# Editing a nanobody against a phage tail assembly protein

The target is a phage tail assembly protein from Anaerovibrio slackiae, or possibly one domain of it: MPEAVNGADEKANCVVIHLEKPLANGIDTLTLDFDRVNGYTLTLIEKAARKEDRELLTPALSNIYHAMVAAKAAGMHYDAILKLSGKDFTAVCLKVQHFLLG

The starting binder is a 123-residue nanobody: QVQLVESGGGLVQAGGSLRLSCAASGATLSDYAMTWFRQAPGKEREFVAAVSWNGIYTTYLPSVKGRFTISRDNAKNTVYLQMSSLKPEDTAVYYCGGSLLFISFKEENIDYWGQGTQVTVSS

Structure prediction before any mutation:
């Protein structure tokens, strides 16, 4: 079956990103369900991001923090987000920033 | 309060199979990434397998990949580890753990632990 799900599973806080380079399982889209991210999980993510880089002054602006928010929303480890192509990673981070600031 | 109870361990011959279960009470497992760790005598606890809260992402210790399968059944509030082609080096106490954020390879990032179930693989 095709792995692309453009628009078919859309929710109010669900964003679909079409990946330039498919994931290891062959899926070429990344679905970010931001309904899975609330203030409590963002607080935990800030703590986790500081564990990765204790010198972070503003974790909410860092790429590692954005990767962690995306990972929570997508249901994967944030290392998988960090390993996306530069273009795909940037697209993901922009969607996360839009969700956070928006 | 969250309680995790592992079961399904036991003694099995090399080449055999076991299915471990991890049942939760006090929490809905679909809110958690679930991980299996194991600890052999005299060794540190090591990551074995994990599954994300939505079931889409799984990852495995390289030495068990292709032999072990992690899965979850949200209707039963349970996560499983199907182990096949078991080897003596798989002998350990197996623990399930839950993490509220995402899959974690490190025991320090696990929010809740079970008590463990013994798996012994004889040659």
């Amino acid at each position: 079956m095709p792995e692309a799900v453009n628009g078919a599973d859309e929710k109010a806080n669900c964003v679909v990103i079409h990946l330039e380079k498919p994931l290891a399982n062959g899926i070429d889209t990344l679905t970010l369900d931001f309904d899975r991210v609330n203030g409590y999980t963002l607080t935990l993510i800030e703590k986790a991001a500081r564990k990765e880089d204790r010198e972070l002054l503003t974790p909410a602006l860092s790429n590692i923090y954005h990767a962690m928010v995306a990972a929570k929303a997508a249901g994967m480890h944030y290392d998988a987000i960090l390993k996306l192509s530069g273009k795909d990673f940037t697209a993901v981070c922009l969607k996360v920033q839009h969700f956070l600031l928006g | 309060q969250v309680q995790l109870v592992e079961s399904g361990g036991g003694l099995v011959q090399a080449g055999g199979s076991l299915r471990l279960s991890c049942a939760a009470s006090g929490a809905t497992l679909s809110d958690y990434a679930m991980t299996w760790f194991r600890q052999a005598p005299g060794k540190e606890r090591e990551f074995v397998a994990a599954v994300s809260w939505n079931g889409i992402y799984t990852t495995y210790l390289p030495s068990v990949k292709g032999r072990f399968t992690i899965s979850r059944d949200n209707a039963k509030n349970t996560v499983y580890l199907q182990m096949s082609s078991l080897k003596p080096e798989d002998t350990a106490v197996y623990y399930c753990g839950g993490s509220l954020l995402f899959i974690s390879f490190k025991e320090e990032n696990i929010d809740y632990w079970g008590q463990g179930t013994q798996v012994t693989v004889s040659s």

The site spans a helical patch of the target around Tyr40, Leu44 and Ile45, and a stretch from Lys72 to Tyr78 that includes a short loop. The binder's CDR1 reaches the target's Arg36, CDR2 lies beside Ala74 to Met76, and CDR3 runs from the helical patch to His77. Residues are numbered sequentially along each chain, without an antibody numbering scheme.

All structures and binding effects here are model predictions, not experimental findings.

## CDR2 beside Ala74 and Gly75

What does S52G do? The binder's Ser52 rests against the target's Gly75 and hydrogen-bonds to its backbone. The calculation favors the edit, and this design becomes the running best. Gly52 only grazes Gly75, and the binder's Leu100 loses touch with the target's Tyr40. Lost contacts do not explain a gain, though removing the side chain may let CDR2 settle more comfortably.

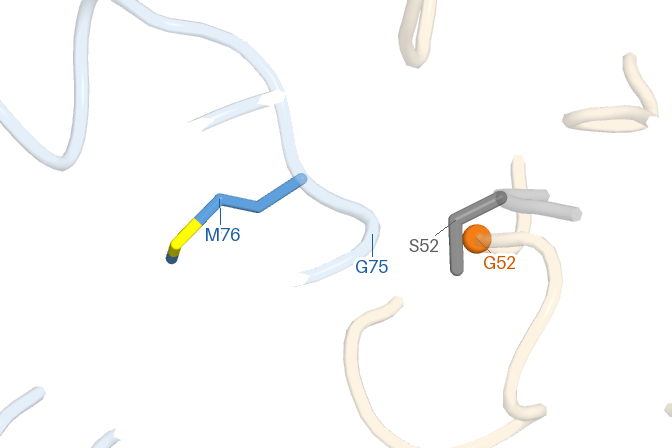
S52G near the target's Gly75 and Met76, with the old side chain gray, the new one orange and target residues blue. Each close-up shows one of several predicted models, with close polar atoms joined by dashes; only those that persist from model to model count as bonds in the text.

How does N54K/E107R fare? The binder's Asn54 hydrogen-bonds to the backbone of the target's Ala74, while Glu107 has no lasting partner on the target. The pair ranks far lower. No reliable pose emerges, so the new contacts are unknown. Losing the asparagine's bond or adding positive charge could be responsible, but the edits cannot be separated.

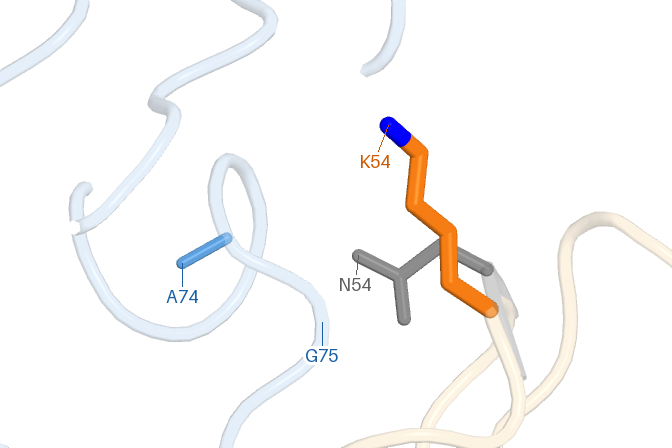
N54K beside the target's Ala74 and Gly75.

## CDR3 from the helical patch to His77

What happens with L101G? The binder's Leu101 lies against the target's Leu44 and Ile45. The modelled interaction gets weaker. Gly101 merely brushes the target's Lys72, although the binder's Leu100 regains Tyr40 and Ile103 forms a backbone hydrogen bond with the target's Met76. These gains apparently cannot replace a side chain that fits the greasy patch.

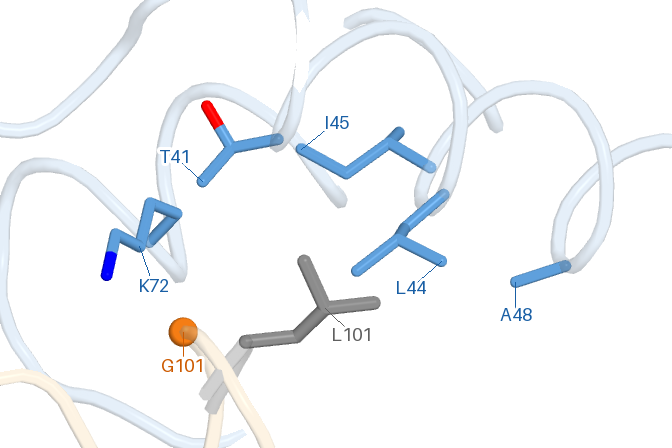
L101G with the target's Thr41, Leu44, Ile45, Ala48 and Lys72.

Does F105Y change anything? The binder's Phe105 leans on the target's His77. The design ranks about level with the running best, and the edit is not kept. Tyrosine makes the same contact, suggesting that the ring does the work and the hydroxyl adds little.

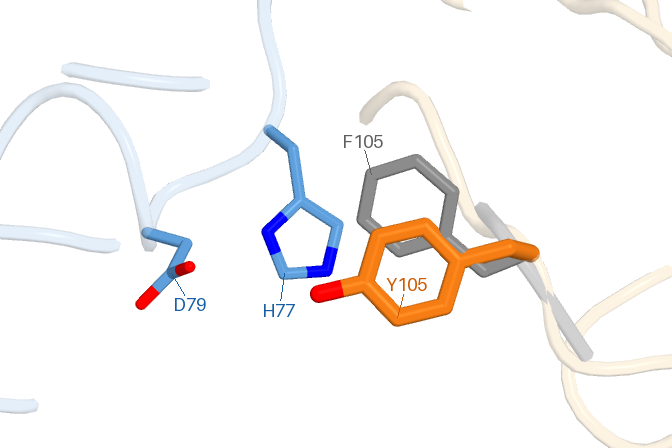
F105Y with the target's His77 and Asp79.

## Across CDR2 and CDR3

What about I56Y, where the binder's isoleucine only just reaches the target's Ile27? This edit is predicted to boost binding and is carried forward. Tyr56 sits against Ile27, probably because its longer, flat side chain spans the gap.

Other binder residues adjust too. Leu100 now meets the target's Tyr40 and Thr41, Phe102 trades Met68 for Met76, and Tyr57 lets go of Leu23 and Ala74.

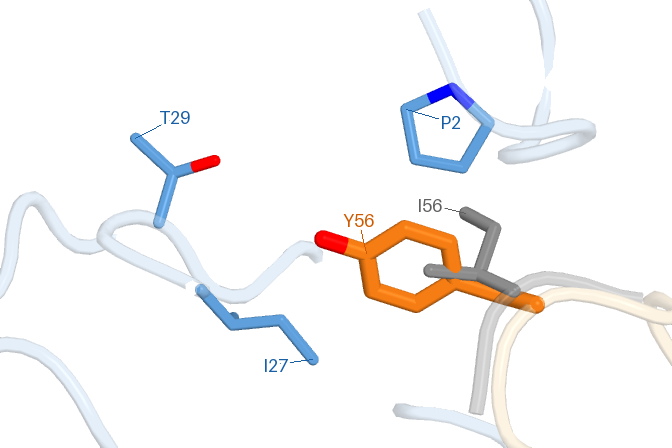
I56Y with the target's Pro2, Ile27 and Thr29.

What comes of L100F/F105L? The binder's Leu100 touches the target's Tyr40 and Thr41 and hydrogen-bonds through its backbone to Lys72, while Phe105 covers His77. The calculation disfavors the combination. Phe100 keeps the bond and lies against Tyr40, Leu44 and Lys72, but Leu105 finds no stable contact, a possible source of the loss.

The binder's Phe102 also shifts toward the target's Met68, Ala71 and Tyr78, giving up Met76 and its backbone hydrogen bond with Tyr78. The binder's Ile103 loses Tyr78 as well.

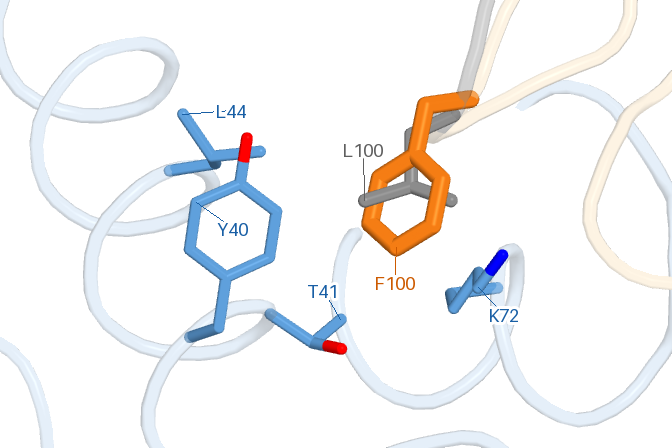
L100F among the target's Tyr40, Thr41, Leu44 and Lys72.

What is the effect of G55K, at a binder glycine with no regular target contact? The design ranks far lower. Lysine finds no partner either, while the binder's Asn54 loses its bond to the target's Ala74 and Leu100 leaves Thr41. Glycine allows backbone angles that other residues resist, so it may hold this turn in the shape Asn54 needs.

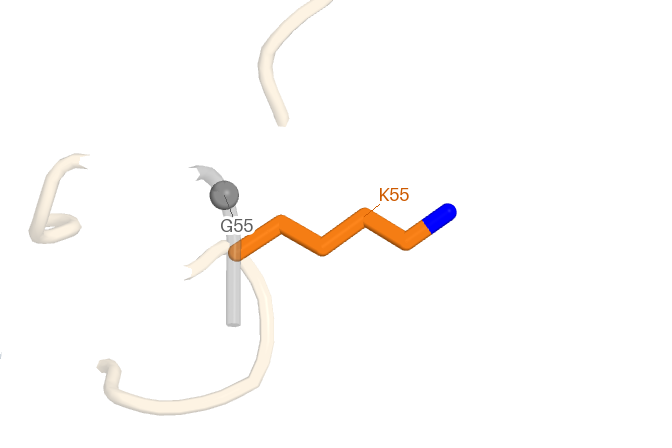
G55K, with no target residue close enough to be drawn.

## Positions 105 and 109 in CDR3

How does F105L/N109D compare with the running best? The binder's Phe105 contacts the target's His77, and Asn109 grazes Lys51. Predicted binding diminishes. Neither new residue holds a contact, and the binder's Phe102 again exchanges Met76 and the Tyr78 bond for Met68. The binder's Tyr57 gains the target's Ala74 and a bond to Thr29's backbone, apparently too little to compensate.

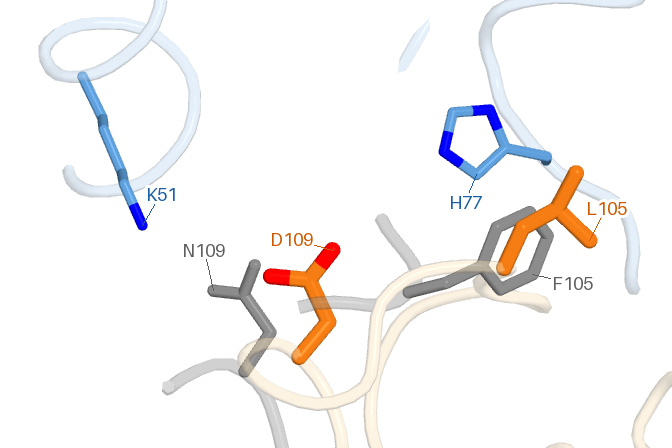
F105L/N109D with the target's Lys51 and His77.

And L29I/N109D? The binder's Leu29, in CDR1, makes no consistent target contact, and Asn109 is at the fringe of the target's Lys51. This design ranks lower. Neither replacement engages the target, yet the binder's Phe102 makes the same shift and Leu100 loses Thr41. Any effect is probably indirect, and cannot be assigned to either edit from this pair.

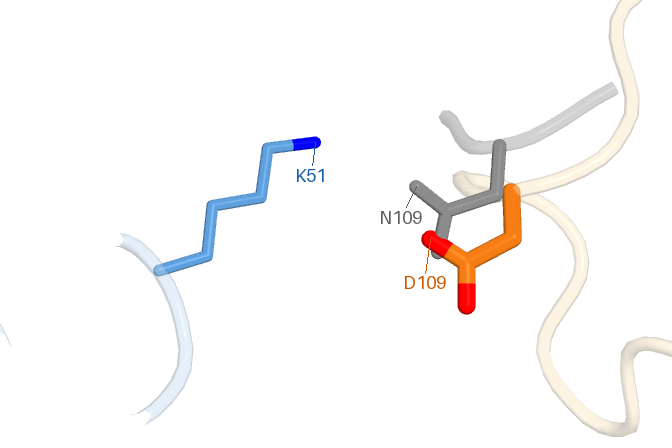
N109D near the target's Lys51.

What does F105L do by itself to a binder whose Phe105 rests on the target's His77? The modelled interaction gets much weaker. Leucine fails to hold His77, the binder's Phe102 slides toward the target's Met68 and Ala71, and its bond with Tyr78 goes. Since tyrosine is tolerated here, the position seems to need a flat aromatic ring against the histidine.

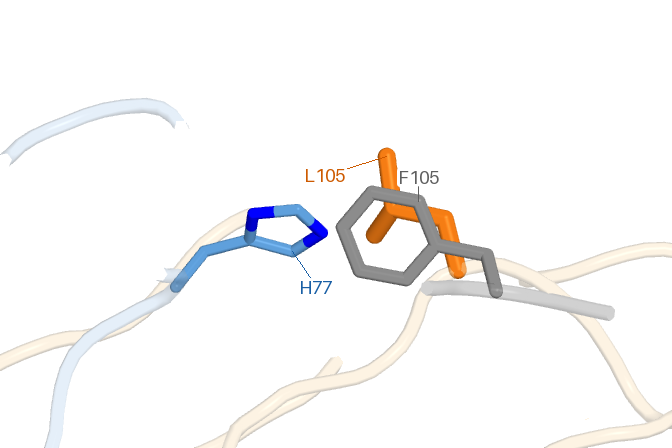
F105L beside the target's His77.

Is N109D any different alone, replacing the binder's asparagine that skims the target's Lys51? It is disfavored by the calculation. Aspartate could in principle pair with lysine, but it stays at the margin and forms no salt bridge. The binder's Phe102 shifts and Leu100 leaves the target's Thr41, hinting at a change in loop shape. This edit could account for the drop with L29I/N109D.

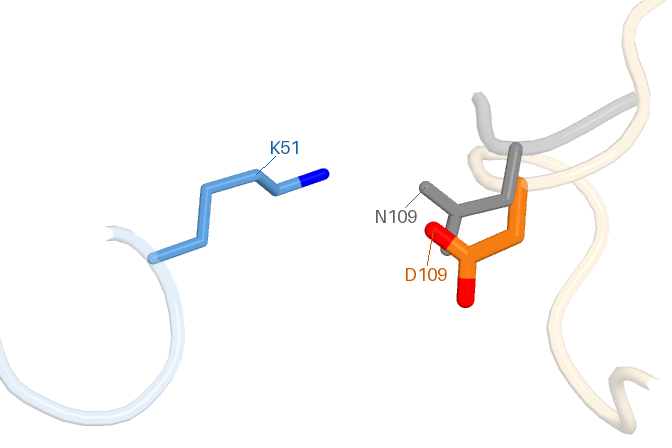
N109D and the target's Lys51.

## The nonpolar contacts of CDR2 and CDR3

What follows from Y57F? The binder's Tyr57 nestles against the target's Ile27, Met76 and Ala80. The edit is predicted to diminish binding. Phenylalanine keeps Ile27 and Met76 but swaps Ala80 for Leu23. The missing hydroxyl may help position the ring, though no specific lost hydrogen bond explains the result.

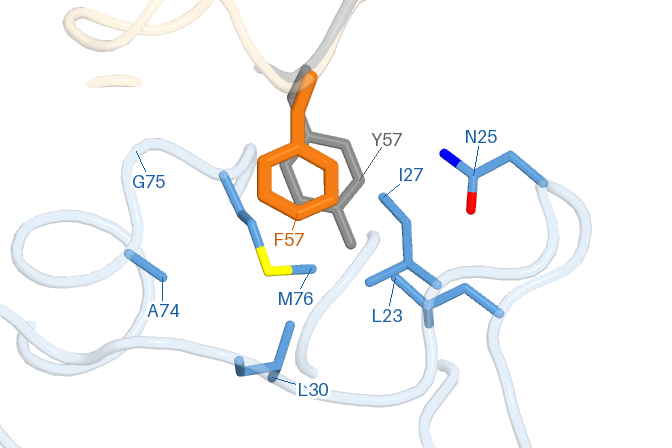
Y57F with target residues including Leu23, Ile27 and Met76.

How does L100N turn out? The binder's Leu100 has side-chain contacts with the target's Tyr40 and Thr41 and a backbone bond to Lys72. The design ranks lower. Asparagine preserves only the bond, which needs no particular side chain, and the binder's Phe102 and Ile103 lose their bond and contact, respectively, with the target's Tyr78. A small polar amide probably covers this surface poorly.

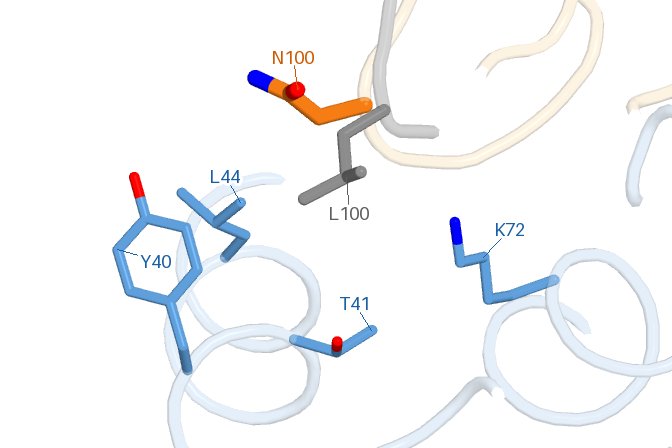
L100N among the target's Tyr40, Thr41, Leu44 and Lys72.

Where does Y56I/F105L land? The binder's Tyr56 lies on the target's Ile27, and Phe105 on His77. The modelled interaction weakens. The restored isoleucine hardly reaches Ile27, leucine misses His77, and the binder's Phe102 shifts again. Both losses fit the earlier single edits, although the drop is smaller than with F105L alone, so the effects do not simply add.

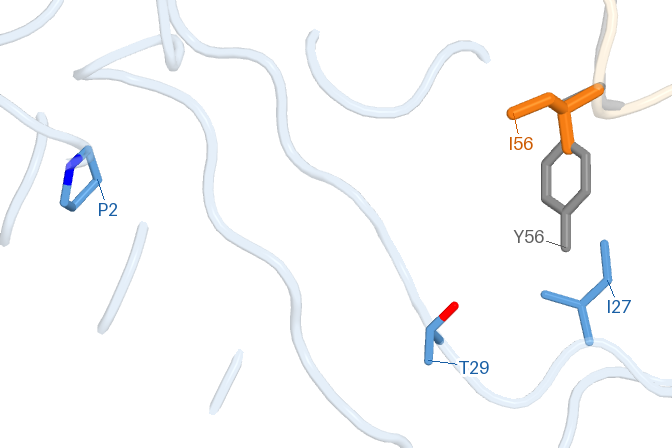
Y56I with the target's Pro2, Ile27 and Thr29.

What does L101F make of the spot where the binder's leucine meets the target's Leu44 and Ile45? The calculation strongly disfavors it. Phenylalanine keeps both contacts and adds Ala48, but the binder's Leu100 loses the target's Thr41, and Phe102 loses Met76 and His77. The larger ring may displace the rest of CDR3. With glycine also ranking lower, this position seems to prefer a medium-sized nonpolar side chain.

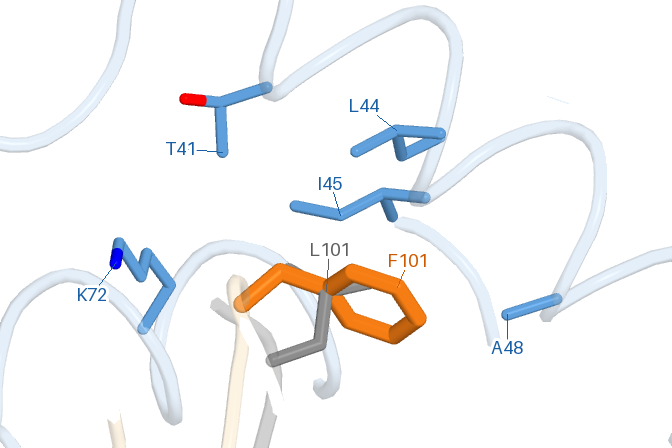
L101F with the target's Thr41, Leu44, Ile45, Ala48 and Lys72.

## CDR1 and the length of CDR3

What happens when the edits are L29I/L100F? The binder's Leu29 has no settled target contact, while Leu100 touches the target's Tyr40 and Thr41 and bonds to Lys72. The design ranks higher, and both edits join the running best. Ile29 stays off the target. Phe100 retains the leucine's contacts and also lies against Leu44 and Lys72.

Broader coverage by the ring is a plausible reason, and this time Phe105 is still present. Neither edit is tested alone, however, so the credit belongs to the pair.

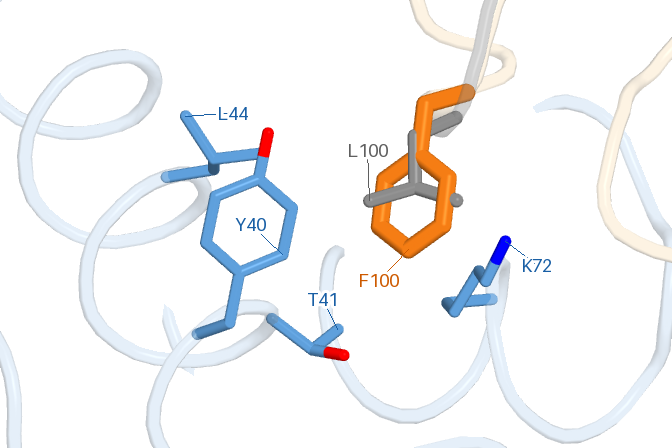
L100F with the target's Tyr40, Thr41, Leu44 and Lys72.

How does F105L/N109D behave on this background? The binder's Phe105 still meets the target's His77, while Asn109 now has no persistent contact. Predicted binding falls sharply. Leu105 loses His77, and Asp109 only brushes the target's Lys51. The binder's Tyr57 gives up His77 and Ala80, and Phe102 leaves Met76, suggesting a disturbance across both loops.

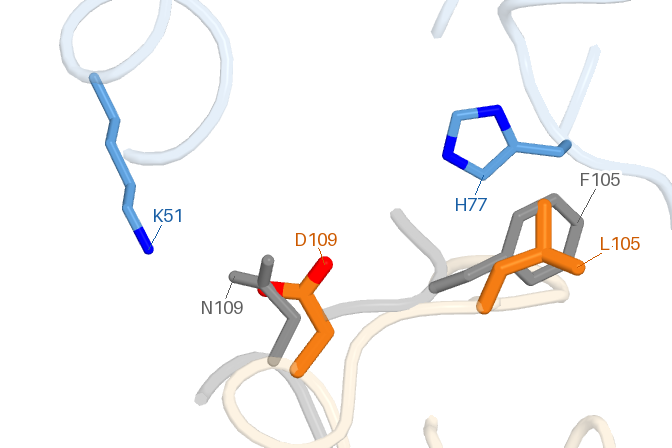
F105L/N109D near the target's Lys51 and His77.

And F105L alone, replacing the binder's ring on the target's His77 in the current running best? It too ranks far lower. Leucine again makes no lasting contact, and the binder's Tyr57 and Phe102 suffer the same losses. F105L is enough for a large predicted drop, perhaps because the ring helps seat neighboring residues around His77.

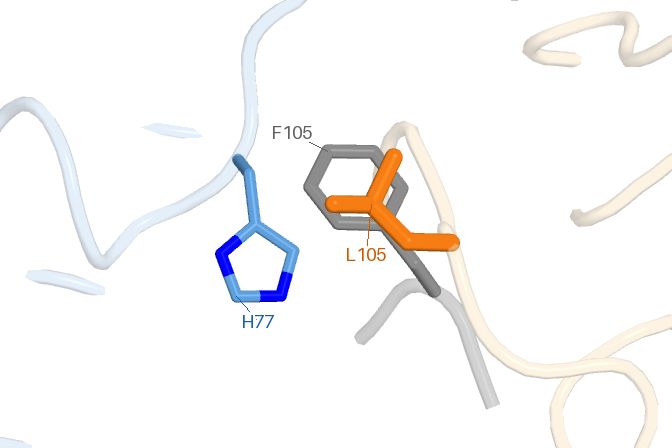
F105L next to the target's His77.

What does I103E do? The binder's Ile103 lies against the target's Met68 and Tyr78 and hydrogen-bonds through its backbone to His77. The modelled interaction becomes much weaker. Glutamate loses those contacts and touches Met76 instead, while the binder's Phe102 moves toward Met68 and loses its Tyr78 bond. A charged side chain is probably costly to bury on this nonpolar surface.

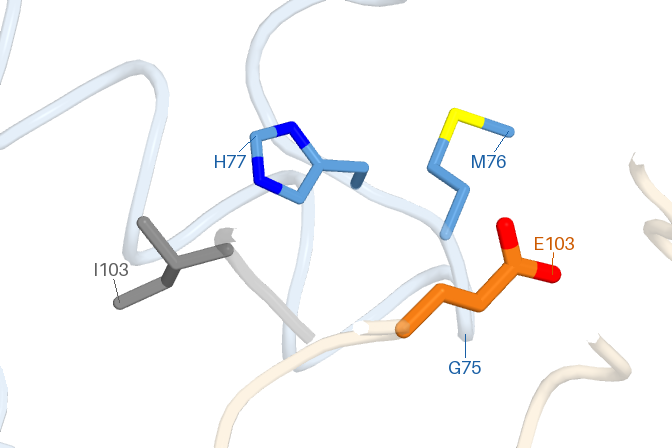
I103E with the target's Gly75, Met76 and His77, the old binder laid onto the new pose.

## What this target wants from a binder

The best design overall carries L29I/S52G/I56Y/L100F. It ranks far higher than the start, and its interface is predicted with confidence.

Its sequence is: QVQLVESGGGLVQAGGSLRLSCAASGATISDYAMTWFRQAPGKEREFVAAVGWNGYYTTYLPSVKGRFTISRDNAKNTVYLQMSSLKPEDTAVYYCGGSFLFISFKEENIDYWGQGTQVTVSS

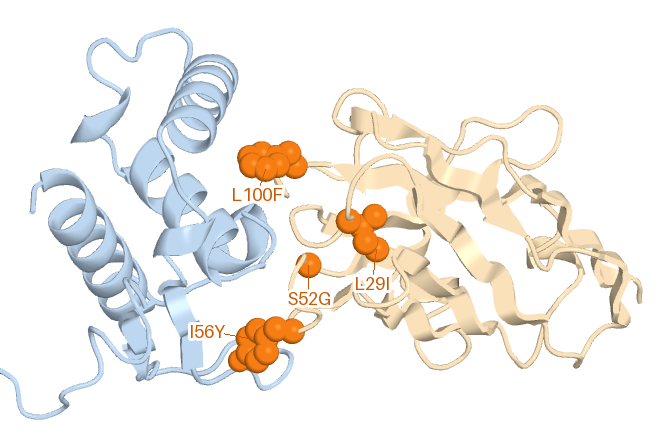
The final complex, with the target pale blue, the binder pale orange and the side chains that differ from the start as orange spheres.

The predictions favor a largely nonpolar CDR3. On the target's helical patch, that means a hydrophobic residue at binder position 100, phenylalanine in the best design alongside Ile29, and leucine at 101. Isoleucine at 103 covers the target's Met68 and Tyr78, and an aromatic ring at 105 meets His77. The binder's Phe102 lies on Met76 and His77 and bonds backbone to backbone with Tyr78, an arrangement that many lower-ranked designs lose.

In CDR2, the predictions favor glycine at 52 and 55, and tyrosines at 56 and 57 against the target's Ile27. The final model also has the binder's Asn54 bonded to the target's Ala74, Trp53 against Asp33, Arg36 and Gly75, and Asp31 in a salt bridge with Arg36, though none of these three is edited alone.

The calculations argue against glycine or phenylalanine at binder position 101, asparagine at 100, leucine at 105 and phenylalanine at 57. They also disfavor each new charge tried, at 55, 103, 109, or 54 and 107 together. An added contact seems useful only when the rest of the interface stays seated.